# Substitutions in a minibinder against PhoH

A phenylalanine on a surface loop of the target lies where the third and fourth helices of an 82-residue minibinder both reach it. The target is PhoH, a phosphate starvation-inducible protein from Bacillales.

Target sequence: MSQLNILELNPSHAFSIKEPVDNSLNTTLIDEYELETTELSPYNVLYITEFVDQEYLLNHKEVISEFLNNGKVVVFCGHLFRDWLPGCSLMMPKKINHYKDYYVQPVPGAPLFEGVEVEDMVFNKGVAGFFARGYYRAPKDTEVCLTFTDGKVITYIDRHTSNGTIIVHSGRSLLGYNSDKKTTGKIRIQMLALLEQEVAQEVV

Starting binder: MTNEELEEKIEFLESAGVEEIEEVQDVLFDILENGAETLTSRQLFRIVYAVDEFQQKRLEAEDEEISEILNDLLEDLFEKQR

Nothing here is measured: the structures are predicted, and each substitution's effect is inferred from how the model rates the interface.

That phenylalanine is Phe81. The binder's helix 3 runs past it and target Phe51 toward Arg133 and Phe130, while helix 4 follows the target loop from Met91 to Asn97. Each variant is made from the best design so far, the baseline, and compared with it.

Variant 1. Leucine in place of Asp52, with aspartate in place of Glu68, is predicted to bind worse. On helix 3, Asp52 forms a salt bridge with target Arg133 and touches Phe130; leucine keeps only an uncharged contact with the arginine. Position 68 merely grazes target Asn97 either way, so the lost charge pair is the likelier cause.

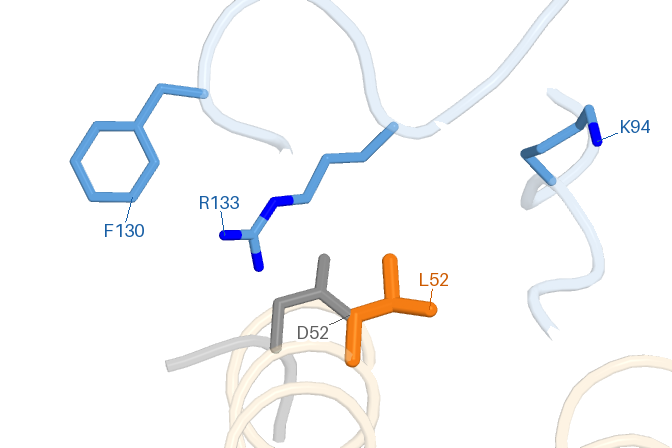
Leucine (orange) in place of Asp52 (gray), with target Lys94, Phe130 and Arg133 in blue. These views use one predicted model apiece and draw its polar contacts as dashes; some don't hold up in repeat predictions, and the text doesn't count them.

Variant 2. With phenylalanine in place of Leu44 and glutamine in place of Glu68, the design ranks far lower. Leu44, on helix 3, rests against target Phe81, where a rigid ring may not fit. The model cannot place this binder reliably, however, so there are no new contacts to check that against.

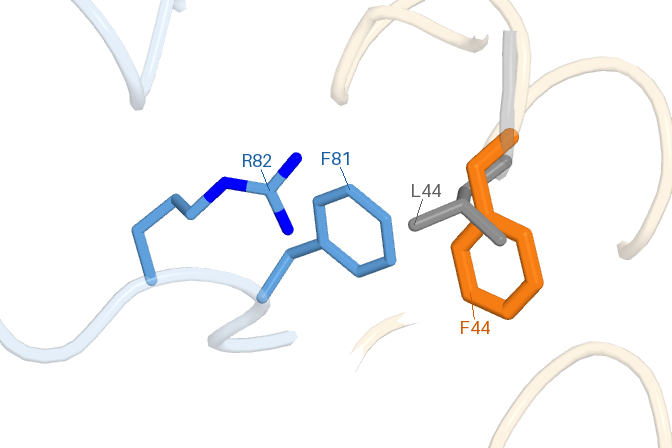
Phenylalanine in place of Leu44, with target Phe81 and Arg82.

Variant 3. Histidine in place of Arg42 and alanine in place of Tyr49 are together predicted to be strongly deleterious. Arg42 pairs with target Glu32 and hydrogen-bonds to His13, Tyr33 and nearby backbone, while Tyr49, further along helix 3, hydrogen-bonds to target Arg172. Both replacements have less reach, but without a dependable model of the complex, either could be responsible.

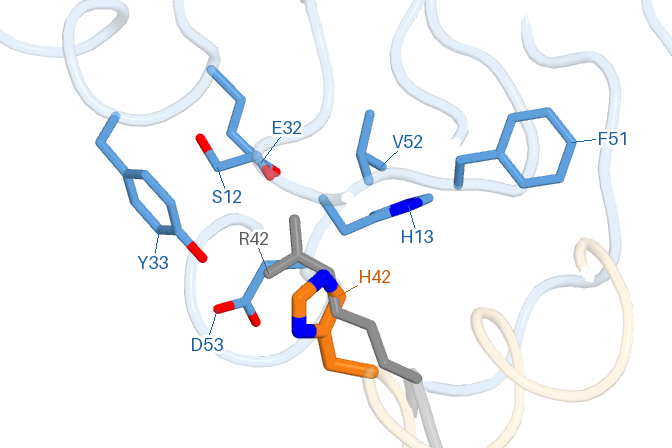
Histidine in place of Arg42, with target His13, Glu32, Tyr33 and Phe51.

Variant 4. Arginine in place of Ser41 makes the design far less likely to bind, by the model. The serine, early in helix 3, tucks against target Phe81 and hydrogen-bonds to Glu55 and the backbone of Gln54. The variant has no trustworthy docked position, which suggests that this niche suits a small hydroxyl and lacks room for arginine, despite the acid nearby.

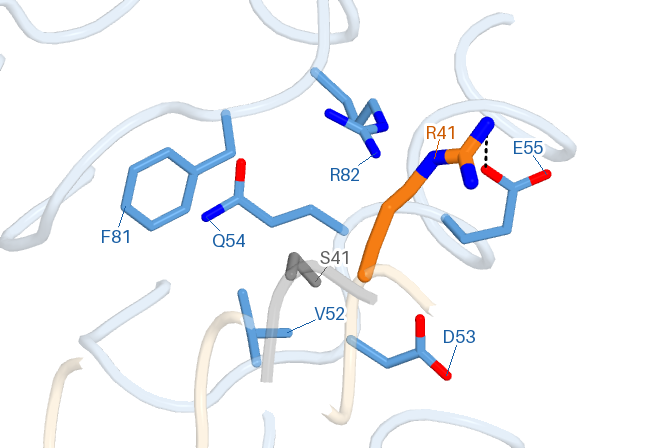
Arginine in place of Ser41, with target Gln54, Glu55 and Phe81.

Variant 5. Histidine in place of Phe78 is computed to be highly unfavorable. From helix 4, Phe78 lies on a hydrophobic patch formed by target Phe81, Met91 and Pro93. With histidine the binder's placement becomes uncertain, plausibly because a polar ring gives up water there without finding hydrogen-bond partners.

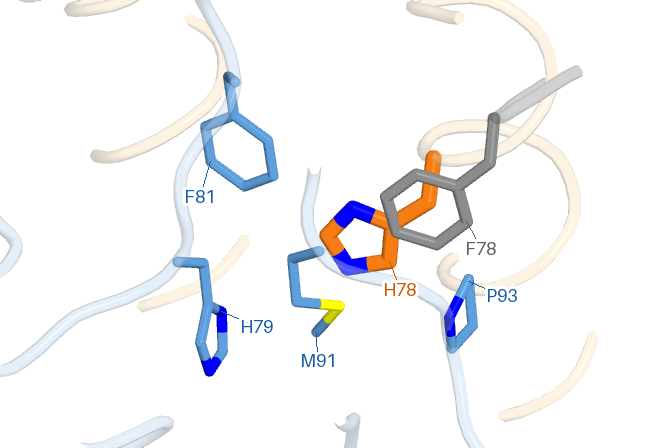
Histidine in place of Phe78, with target Phe81, Met91 and Pro93.

Variant 6. Threonine in place of Phe45 is predicted to bind far better, and it becomes the baseline. The phenylalanine lies against target Glu50 and Phe51, whereas threonine touches only Phe51. Binder Tyr49, a turn along helix 3, now settles onto both, and Asp52 gains a hydrogen bond to target Tyr102. The large ring was probably keeping the helix from seating well.

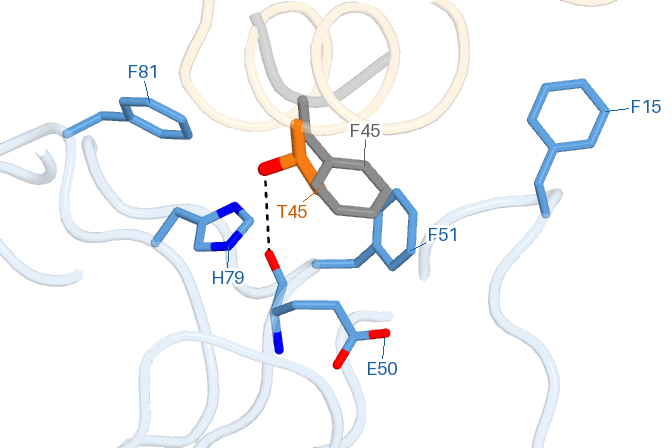
Threonine in place of Phe45, with target Glu50, Phe51 and His79.

Variant 7. Glutamate in place of Ser41, combined with phenylalanine in place of Tyr49, ranks far lower. No reliable complex emerges. Glutamate would bring bulk and like charge to the serine's niche beside target Glu55, and the ring lying against target Glu50, Phe51 and Arg172 loses its hydroxyl. Variant 4 makes position 41 the natural suspect, without clearing position 49.

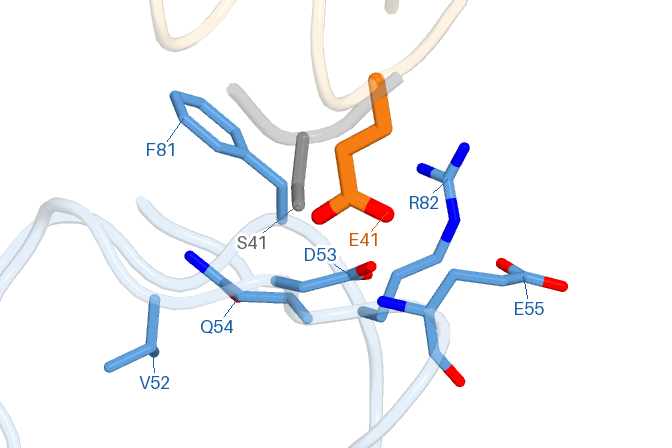
Glutamate in place of Ser41, with target Asp53, Gln54, Glu55 and Phe81.

Variant 8. Asparagine in place of Thr45 and tryptophan in place of Leu59 are jointly predicted to be neutral. Asparagine keeps the contact with target Phe51, reaches Phe81 and hydrogen-bonds to His79. Far along helix 3, tryptophan adds target Tyr99 to leucine's contact with Tyr102. The extra contacts bring no computed gain, and neither substitution is kept.

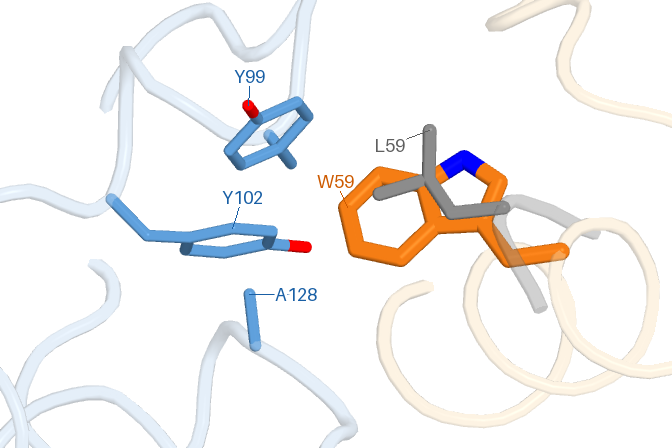
Tryptophan in place of Leu59, with target Tyr99, Tyr102 and Ala128.

Variant 9. A design with lysine in place of Arg42 and phenylalanine in place of Gln55 ranks level with the baseline, which stays. Lysine preserves the salt bridge to target Glu32 and the bond to the Phe51 backbone, though not the bond to Tyr33. Position 55 trades a hydrogen bond with target Arg133 for packing against it and Ile96. These may be even exchanges, or they may offset each other.

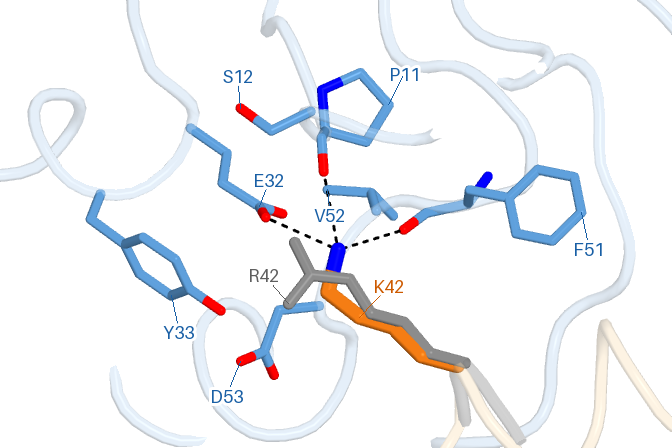
Lysine in place of Arg42, with target Pro11, Glu32, Tyr33 and Phe51.

Variant 10. Lysine in place of Glu68 and valine in place of Phe78 make the design more likely to bind, by the model, and both are carried forward. Valine gives up target Phe81 and Met91 but stays on Pro93, which binder Glu75 now touches too. The new lysine sits near the like charge of target Lys95, hardly an obvious advantage. A compact hydrophobe may let helix 4 sit better, but the two effects cannot be separated.

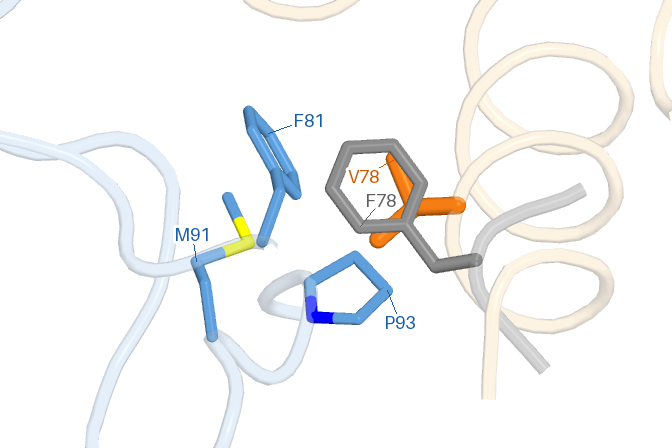
Valine in place of Phe78, with target Phe81, Met91 and Pro93.

Variant 11. Glycine in place of Glu62, with histidine in place of the binder's Arg82, is predicted to be beneficial, and both join the baseline. The terminal arginine touches only target Met92; histidine adds Leu90 and a hydrogen bond to the Met91 backbone. Binder Lys68 also gains a bond to target Asn97. Position 62 makes no lasting contact before or after, though glycine could help by easing the loop between helices 3 and 4.

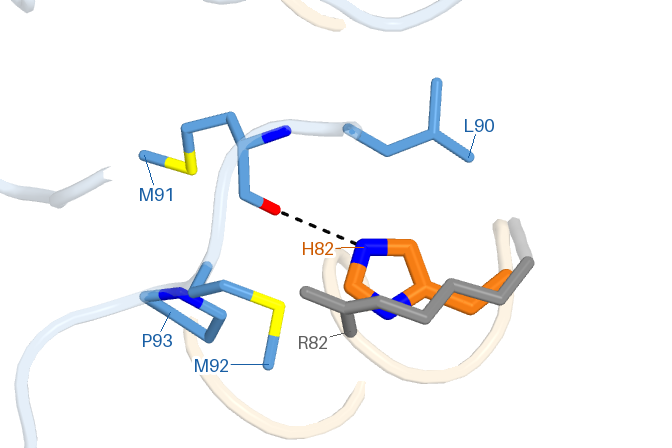
Histidine in place of binder Arg82, with target Leu90, Met91 and Met92.

Variant 12. Phenylalanine in place of Val48 and glutamine in place of Asn71 are computed to be unfavorable as a pair. Valine touches target Arg133, whereas the ring turns to Phe81, Met91 and Pro93. Glutamine stays against target Ile96 and adds a bond to Arg133. Meanwhile binder Glu75 loses its packing with target Lys95 and its bond to the Ile96 backbone, so the new contacts may displace more useful ones.

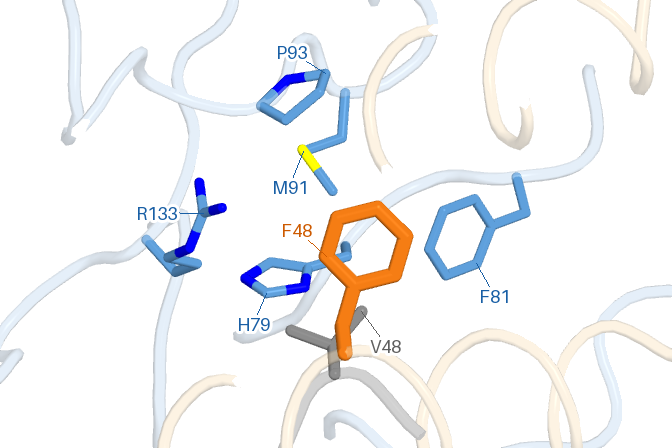
Phenylalanine in place of Val48, with target Phe81, Met91, Pro93 and Arg133.

Variant 13. Asparagine in place of Arg42 leaves predicted binding about the same and is not kept. The salt bridges to target Glu32 and Asp53 disappear, as do hydrogen bonds to Ser12 and Tyr33, leaving the bond to the Phe51 backbone. The arginine's network apparently adds little overall, perhaps because water competes well for those polar groups.

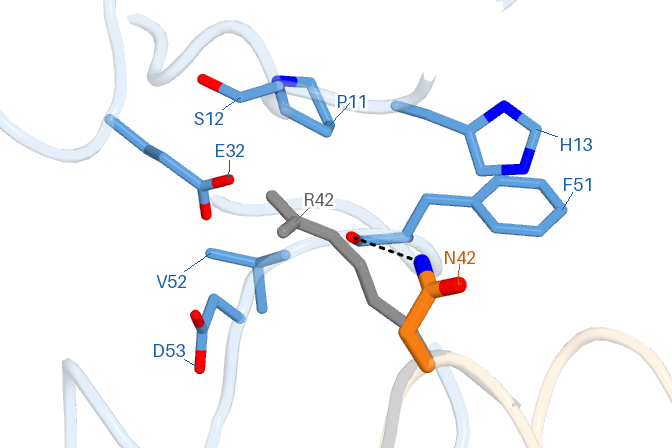
Asparagine in place of Arg42, with target Ser12, Glu32, Phe51 and Asp53.

Variant 14. With tryptophan in place of Val78, the design is predicted to bind far worse. The indole spreads beyond target Pro93 to Phe81, Met91 and Met92, and bonds to the Met91 backbone. On helix 3, however, Thr45 loses its bond to the backbone of target Glu50, and Val48 leaves target Arg133. A bulky group on one helix seems to disturb the seating of the other.

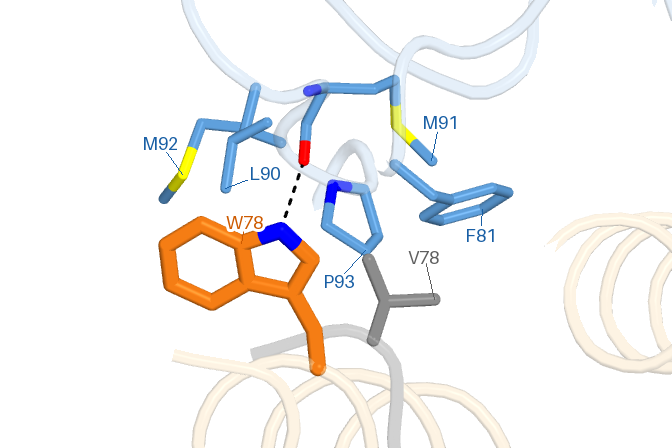
Tryptophan in place of Val78, with target Phe81, Met91, Met92 and Pro93.

Variant 15. Glutamine in place of Glu75 ranks lower. From helix 4, the glutamate forms salt bridges with target Lys95 and Arg133 and accepts a hydrogen bond from the Ile96 backbone. Glutamine only brushes target Met92, Pro93 and Lys95. Since the two side chains are nearly the same size, the negative charge is probably what matters.

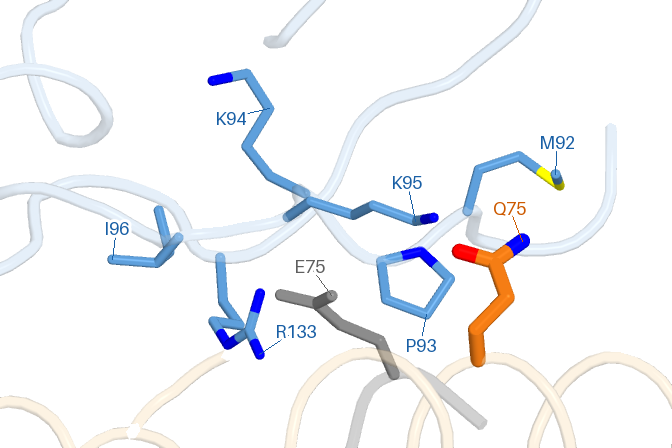
Glutamine in place of Glu75, with target Pro93, Lys95, Ile96 and Arg133.

Variant 16. Glutamate in place of Thr45 and threonine in place of Val48 are computed to make little difference, so the baseline stands. Glutamate swaps the backbone bond at target Glu50 for one to His79 and lies along Phe51 and Phe81. Threonine, shaped much like valine, still touches target Arg133. As in variant 8, position 45 appears to accept other polar side chains.

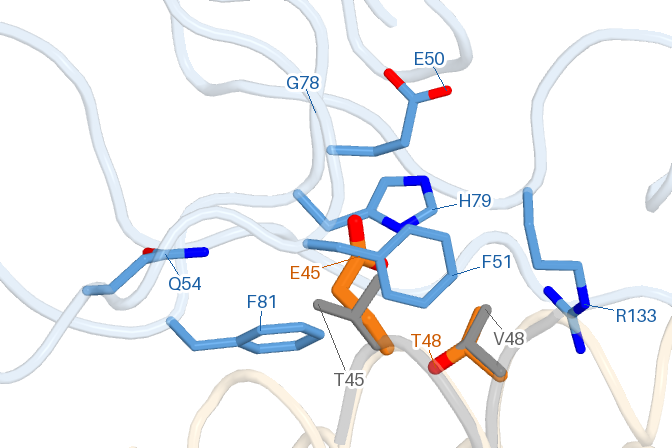
Glutamate in place of Thr45 and threonine in place of Val48, with target Glu50, Phe51, His79, Phe81 and Arg133.

Variant 17. Glutamate in place of Thr38 is predicted to be neutral and is not adopted. This position on helix 2 has no persistent contact with the target in either form, so the added charge presumably meets only solvent.

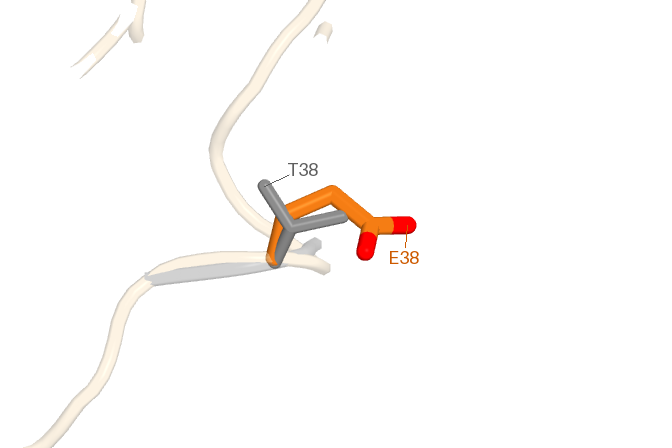
Glutamate in place of Thr38, with no target residue near enough to draw.

Variant 18. Isoleucine in place of Arg46 is predicted to be strongly deleterious. The arginine extends from helix 3 to lie against target Phe15, while the shorter, branched isoleucine only skims His13 and Phe51. Distant contacts also change, and binder Glu53 loses its salt bridge to target Arg172. Losing the Phe15 contact may let the whole binder shift.

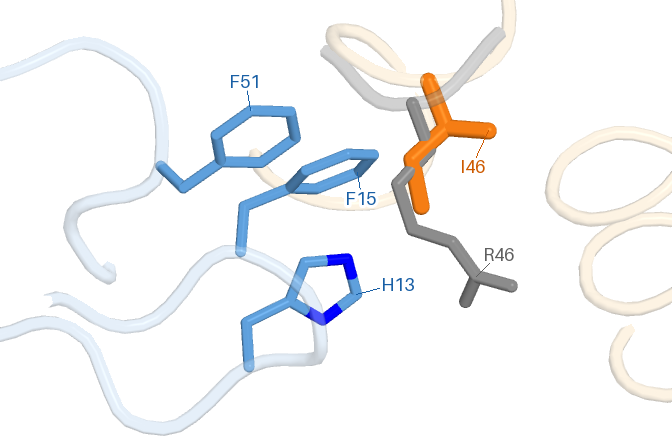
Isoleucine in place of Arg46, with target His13, Phe15 and Phe51.

The best design is variant 11, which ranks far higher than the start. Its new residues are Thr45, Gly62, Lys68, Val78 and His82.

Final binder: MTNEELEEKIEFLESAGVEEIEEVQDVLFDILENGAETLTSRQLTRIVYAVDEFQQKRLEAGDEEISKILNDLLEDLVEKQH

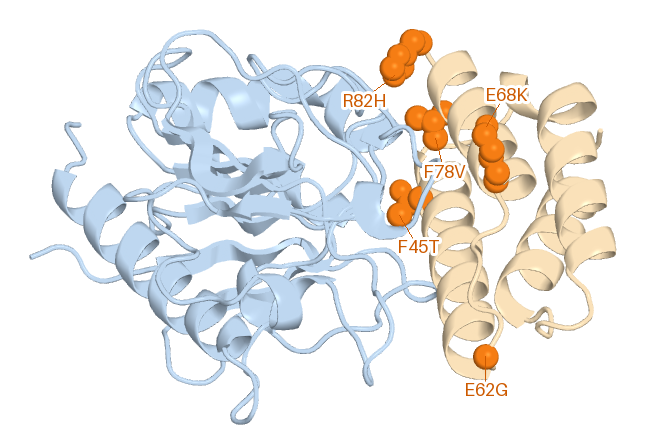
The final complex, with the target pale blue, the binder pale orange and the side chains that differ from the start as orange spheres.

On helix 3, the predictions favor a small serine at 41 beside target Gln54 and Glu55, and arginine at 46 reaching target Phe15. At 45, against target Phe51, they strongly prefer threonine to phenylalanine, and other polar residues seem tolerated. Paired substitutions suggest, less firmly, keeping Leu44 on target Phe81, a compact residue at 48, Tyr49 by target Arg172 and aspartate at 52. Position 42 is more forgiving than its contacts imply.

On helix 4, they favor a negative charge at 75 between target Lys95 and Arg133, and a modestly sized hydrophobe at 78 against target Pro93. Valine there and histidine at the binder's terminus each belong to a favorable pair, though neither is tested alone. The things to avoid are long charged side chains at 41, histidine or tryptophan at 78, and the loss of Arg46 or Glu75. Added bulk around target Phe81 deserves particular caution, since it can gain local contacts while the design as a whole is predicted to bind worse.